Nanobody variants against a bacterial acyl-ACP thioesterase domain

The nanobody covered a mixed surface on the N-terminal hotdog domain of a bacterial acyl-ACP thioesterase. Helices and strands supplied a largely hydrophobic patch, and a neighbouring loop offered charged side chains and exposed backbone. All structures and changes in binding described here came from computation, not experiment.

Target sequence: MFTHTFEVPDSSIDGYGHVSNIEYLRWMQEVATAHTASEGWTLDRYLQSHAIWVVRRHAIDYLAPAYAGERLDLHTWIEWVRDCQSVRRYLLTKAGAHRALARAETLWVCVDPETGRPKRVPEDFIQAFDQVPGGEAEVLRIVGKVFQSAS

Starting nanobody: EVQLVESGGGLVQPGGSLRLSCAASGRLSDFLLSAWYRQAPGKGRELVAGIFQAGYPYYADSVKGRFTISRDNAKNTLYLQMNSLRPEDTAVYYCVARRVRDEDDEDDDDDDYVYWGQGTLVTVSS

Here is the predicted structure of the unmutated complex.
Amino acid sequence: MFTHTFEVPDSSIDGYGHVSNIEYLRWMQEVATAHTASEGWTLDRYLQSHAIWVVRRHAIDYLAPAYAGERLDLHTWIEWVRDCQSVRRYLLTKAGAHRALARAETLWVCVDPETGRPKRVPEDFIQAFDQVPGGEAEVLRIVGKVFQSAS
Amino acid sequence: EVQLVESGGGLVQPGGSLRLSCAASGRLSDFLLSAWYRQAPGKGRELVAGIFQAGYPYYADSVKGRFTISRDNAKNTLYLQMNSLRPEDTAVYYCVARRVRDEDDEDDDDDDYVYWGQGTLVTVSS
């Protein structure tokens, strides 16, 4: 599990006065890369393993707007890894708040970078990252946040 | 079908700079690798720089620190900023995109998943 706390920059605001929906996707990709890099999985490590992740699908639920100057917590975790695939999930809240502003997930496929063929996720990648099969409810217990339902 | 159209080539003096652009008719963010290759006279094609779909840049050793690859997904455009150019950088530069394979196709040729632009000439000469 990984958490990035930040202040919403003015540059992320659209013509409607709140965070552009596209910026959420940018933040998701940045935090996912930061999480795996924190355990030494950079491009060189991926290429040494003859493996790299590609996104198959993103899903984002926009639950409440965010505004410039707000402090946000972006939580991300690997929910599961199996065979050639992984699901990463995301929860965006105001810092210290209990309410979700957005929920998201990404389906990743591990591929051979030379051929583009799906391949089994490297075992040392799986061992480097805790999977959170309990999902958002488990994450909220870890960070001390209240939630309405377990999914 | 994806079409790739390069621009920005030309004649430049040693130590100069050029920025190459590649306009794509499809979404570059959907490709496993978006890259620049080059072919110097009498030589084979070589990978110069690439961006993997997740945003990781790659550079050949001969261009590290001088060239910068970037991608604008909103404009479907791939860029190569070439600084401190040398005569040995003279080549035709090609924009290249490689797709992720869709399924378990045991007989697919790798070339079926690769698209090439027409190329743009860069000449570095005094």

Numbering runs sequentially along each chain, with no antibody scheme. At the start, the binder's CDR2 set F52 and Y56 against the hydrophobic patch and Q53 against a strand. In CDR3, V100 met the same strand, while R101 lay along the target's T115 to R117 loop. Each trial was built on the best design up to that point, the baseline, and compared with it.

The first trial, D107S in CDR3, ranked higher and became the baseline. The aspartate had made no steady contact, and the serine only grazed target R117. Nearby, however, binder D110 gained packing against target T115 and a salt bridge to R117. Removing a charge from this very acidic stretch may have let it settle differently.

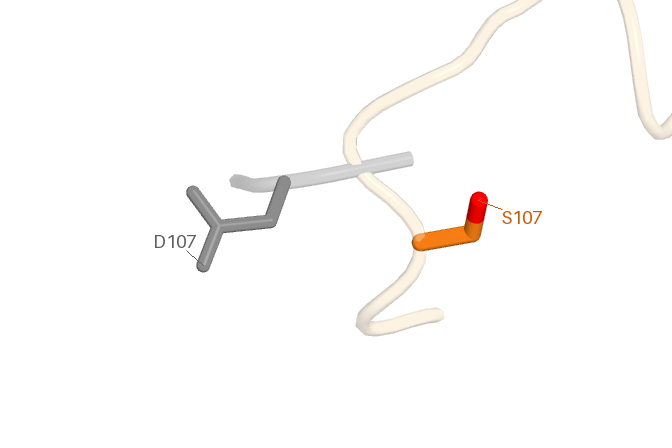
D107S with the old binder laid onto the new pose, the old side chain gray and the new orange; target residues, blue in other close-ups, are too distant to draw. Here and below, any dashes link polar atoms that lie close in one sampled model; the description keeps to bonds found in a majority of the models.

P57L, in CDR2, was predicted to be strongly advantageous and was carried forward. Proline and leucine both merely brushed target L43, so the contacts did not explain the gain. Possibly, lifting proline's backbone restraint helped the neighbouring residues fit.

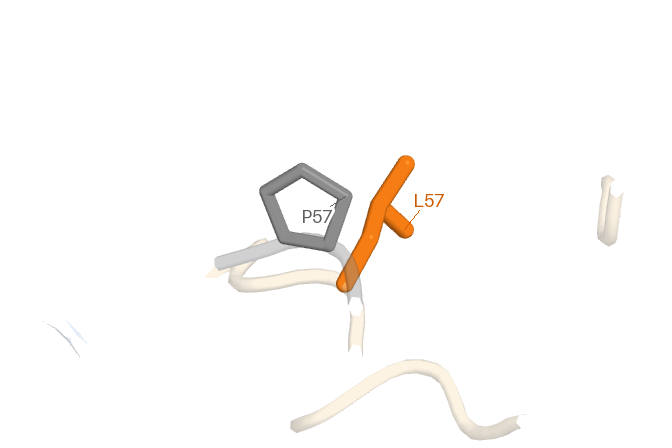
P57L, with no target residue near enough to draw.

The third trial paired Q53Y with D110Q and ranked far lower. Binder Q53 had rested on target V54 and V55 and hydrogen-bonded to the V55 backbone, whereas D110 no longer had a steady contact in this baseline. The variant could not be placed reliably. A bulky ring would struggle to reproduce glutamine's bond, although either substitution could have been responsible.

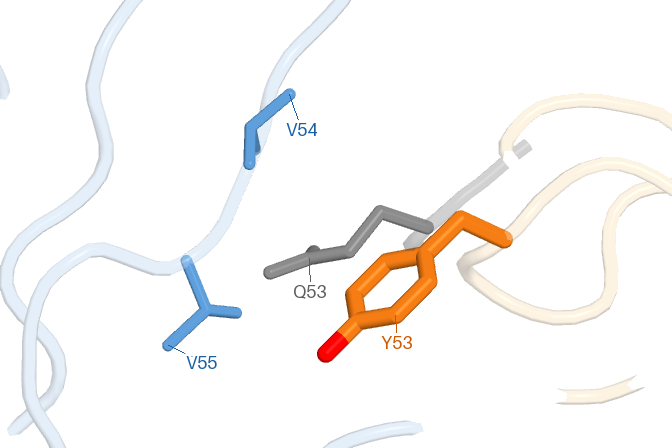
Q53Y beside target V54 and V55.

R98K, in CDR3, was predicted to be severely damaging. The arginine had hydrogen-bonded to the backbone of target E114. The lysine instead formed a salt bridge with target D44, with the nanobody in a different pose. Positive charge alone seemed insufficient to replace the reach and bonding geometry of arginine.

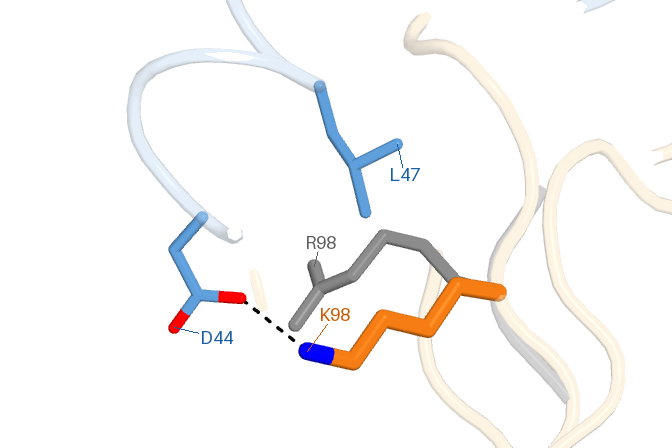
R98K with target D44 and L47, the old binder laid onto the new pose.

With R101E, the design ranked far below the baseline. Binder R101 had lain against target G116 and R117 and shared a backbone-to-backbone hydrogen bond with G116. Its nearness to the positive R117 might have suggested that glutamate would suit the site, yet no convincing complex emerged. Arginine's packing probably mattered more than the repulsion, and another acid may have unsettled an already acidic CDR3.

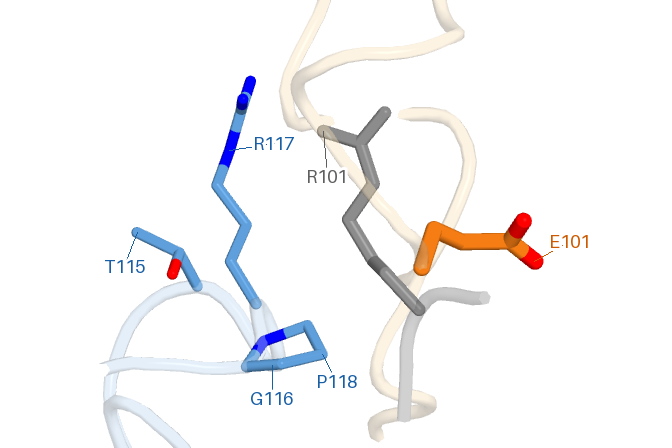
R101E laid onto the earlier pose, with target T115, G116, R117 and P118.

The sixth trial, V100L, was also predicted to be very damaging. Valine had sat against target V54, and with leucine the binder found no dependable pose. Both are hydrophobic, so the site probably depended on valine's compact, beta-branched shape.

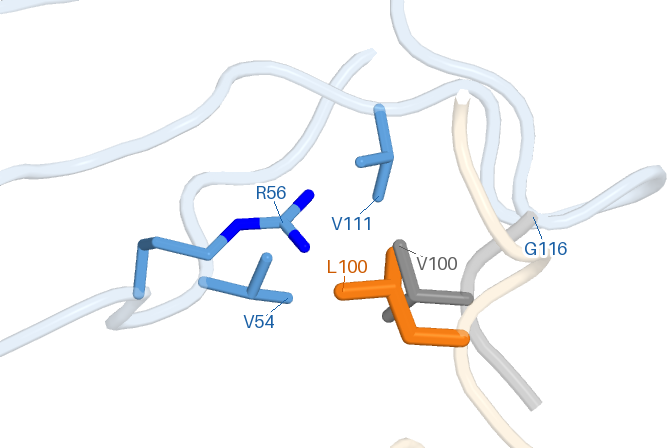
V100L among target V54, R56, V111 and G116.

Combining R98K with V100P gave a design that ranked far lower. The pose changed, and the lysine again paired with target D44 in place of arginine's bond to the E114 backbone. Proline made no lasting contact where valine had touched target V54. Since R98K alone had fared so poorly, proline's share could not be judged.

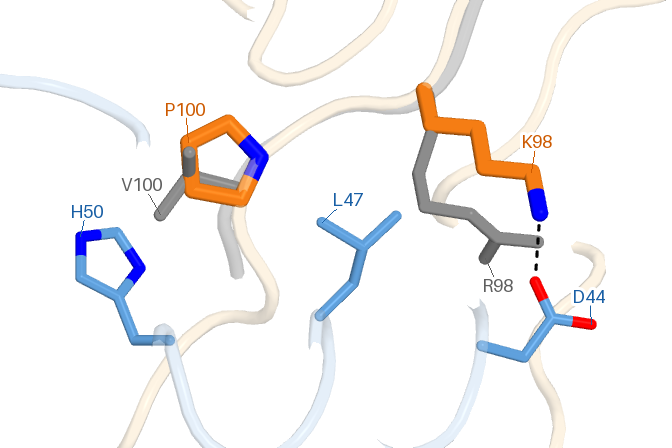
R98K and V100P with target D44, L47 and H50, the old binder laid onto the new pose.

D110Y came next and was predicted to be highly damaging. The aspartate had no stable partner, while the tyrosine leaned on target L47 and Q48 in an altered pose. The aromatic ring may have favored a competing arrangement, so its new contacts were not simply added to the existing interface.

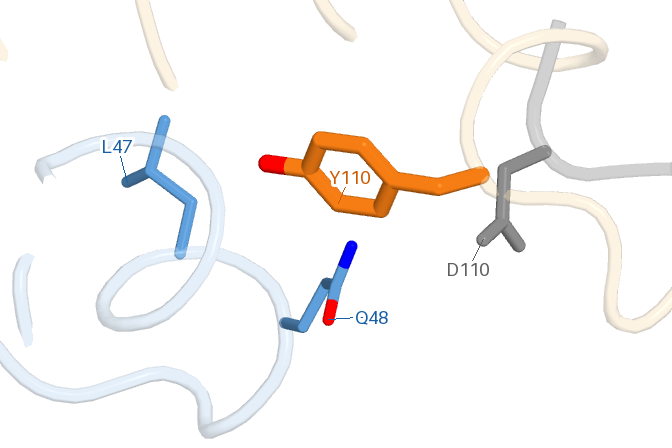
D110Y with target L47 and Q48, the old binder laid onto the new pose.

Back in CDR2, Y56A ranked far lower. The tyrosine had spanned T33, L43 and Y46 on the target's helices, and the alanine variant had no well-defined position on the target. A methyl group presumably could not fill the space left by the ring.

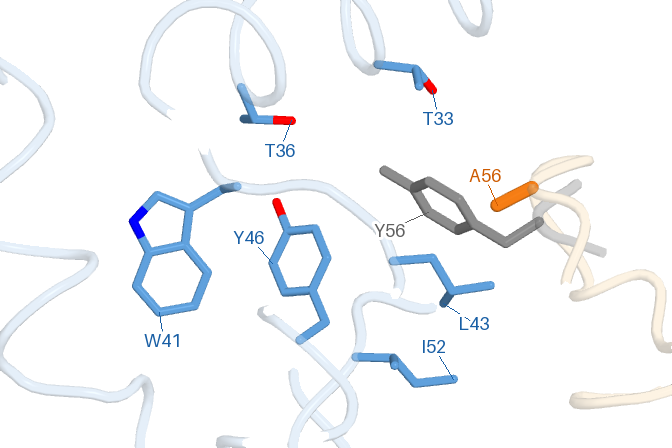
Y56A among target T33, T36, W41, L43, Y46 and I52.

The tenth trial joined A54L to the reversion L57P and was predicted to be damaging. Alanine had only skimmed target W53 and W108, whereas leucine pressed on Q29 and W108. Position 57 stayed at the margin of target L43. Binder L32, F52 and V100 gained contacts with target V54, L47 and V111, respectively, but binder Y56 lost its packing on target Y46. Restoring the proline undid a large earlier gain and could have explained the decline, leaving the effect of A54L unresolved.

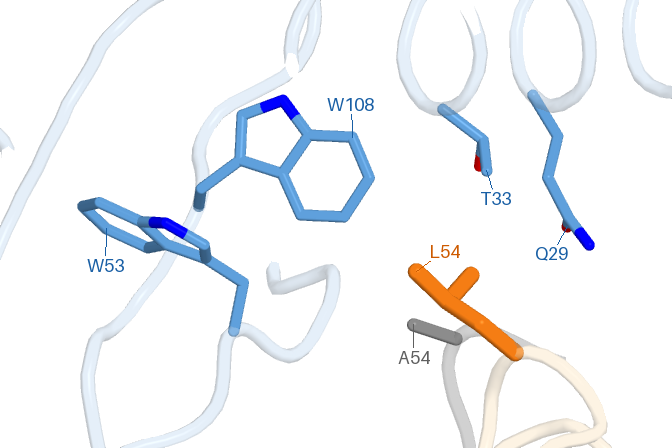
A54L beside target Q29, T33, W53 and W108.

F31M in CDR1, together with D110E, ranked higher, and both substitutions entered the baseline. Neither position held a steady contact before or after. Elsewhere, binder R101 gained a hydrogen bond to the backbone of target T115, and binder Y113 settled against that threonine. The benefit therefore looked indirect, and it could not be assigned to either substitution.

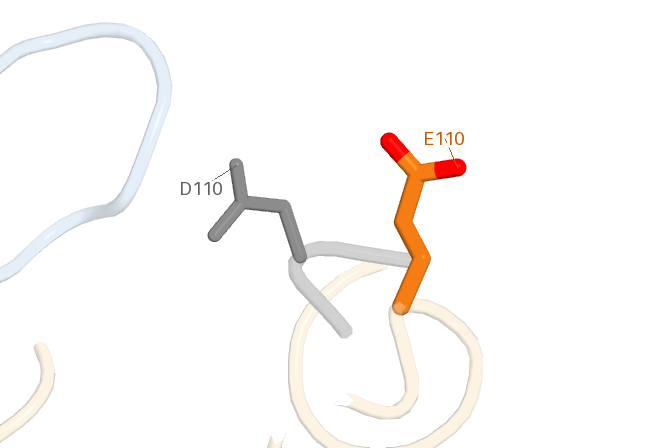
D110E with the old binder laid onto the new pose and no target residue near enough to draw.

Against this baseline, R99F with E103W in CDR3 was predicted to be damaging. The aromatic residues kept much the same contacts as their predecessors, position 99 grazing target G116 and position 103 resting on P118. Binder D105 lost its backbone hydrogen bond to target R117, however, and binder Y113 came away from target T115. One or both rings may have disturbed the shape of CDR3.

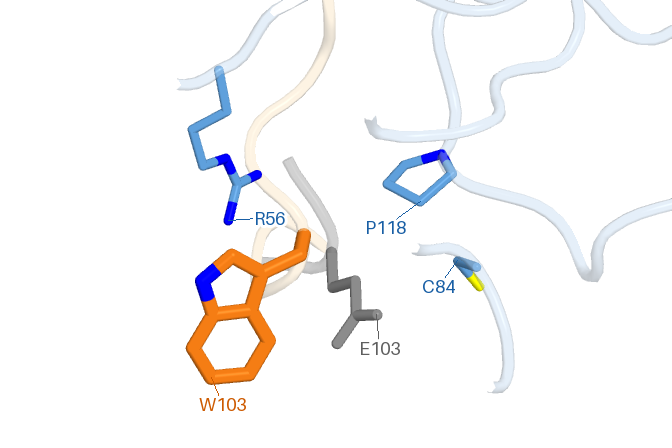
E103W near target R56, C84 and P118.

Y58M in CDR2, paired with S107G, ranked lower. Methionine covered target L43 as tyrosine had, and glycine, like serine, scarcely reached target R117. The losses lay along the target loop, where binder R101 and D105 gave up their hydrogen bonds to T115 and R117, and binder E103 left P118. Glycine's flexibility was a plausible cause, but the substitutions were not tested separately.

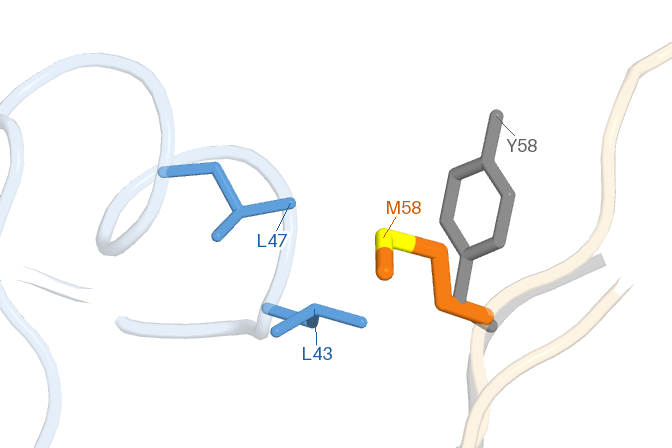
Y58M beside target L43 and L47.

R99S with R101S was predicted to be severely damaging. Binder R99 had touched target G116 only lightly, but R101 had bonded to the backbone of target T115 and G116 and packed along G116 and R117. With the serines, no reliable pose was found. This agreed with R101E in suggesting a need for the long arginine at 101, although losing R99 may have contributed.

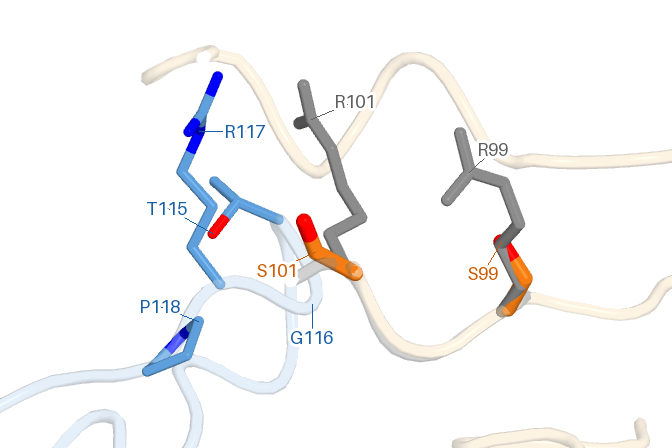
R101S and R99S laid onto the earlier pose, with target T115, G116, R117 and P118.

Q53M ranked far below the baseline. Methionine preserved the packing on target V54 and V55 but lacked the amide that had bonded to the V55 backbone. The links from binder R101, E103 and D105 to target T115, P118 and R117, respectively, also disappeared. The glutamine's hydrogen bond thus appeared to help align the wider interface.

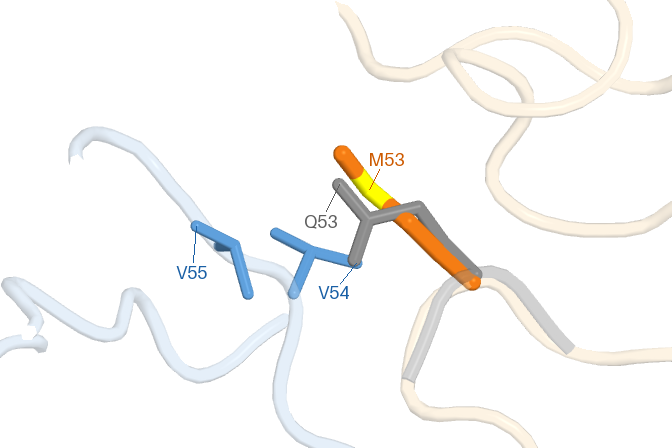
Q53M beside target V54 and V55.

The best design overall was that of the eleventh trial. It carried F31M, P57L, D107S and D110E, ranked far higher than the start, and had a confidently predicted interface.

Final nanobody: EVQLVESGGGLVQPGGSLRLSCAASGRLSDMLLSAWYRQAPGKGRELVAGIFQAGYLYYADSVKGRFTISRDNAKNTLYLQMNSLRPEDTAVYYCVARRVRDEDDESDDEDDYVYWGQGTLVTVSS

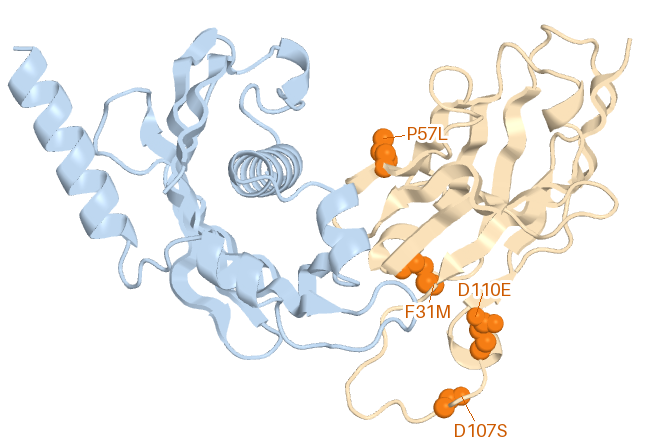
The final complex, with the target pale blue, the binder pale orange and the side chains that differ from the start as orange spheres.

Taken together, the predictions favored a binder that covered the hydrophobic patch while hydrogen-bonding to exposed target backbone. On the binder, that meant a large aromatic at 56 against the helices, glutamine at 53 and compact valine at 100 against the strand, and arginines at 98 and 101 along the loop. Binder L32, F52, A54 and Y58 added packing, and E103, D105 and Y113 extended the hold on the loop, though none of these was tested alone.

The favored substitutions lay outside the main contacts: leucine rather than proline at 57, serine rather than aspartate at 107, and methionine at 31 together with glutamate at 110. The predictions argued against shrinking Y56, removing the amide of Q53, reversing the charge of R101 or placing tyrosine at 110, and even against swaps as mild in appearance as R98K and V100L.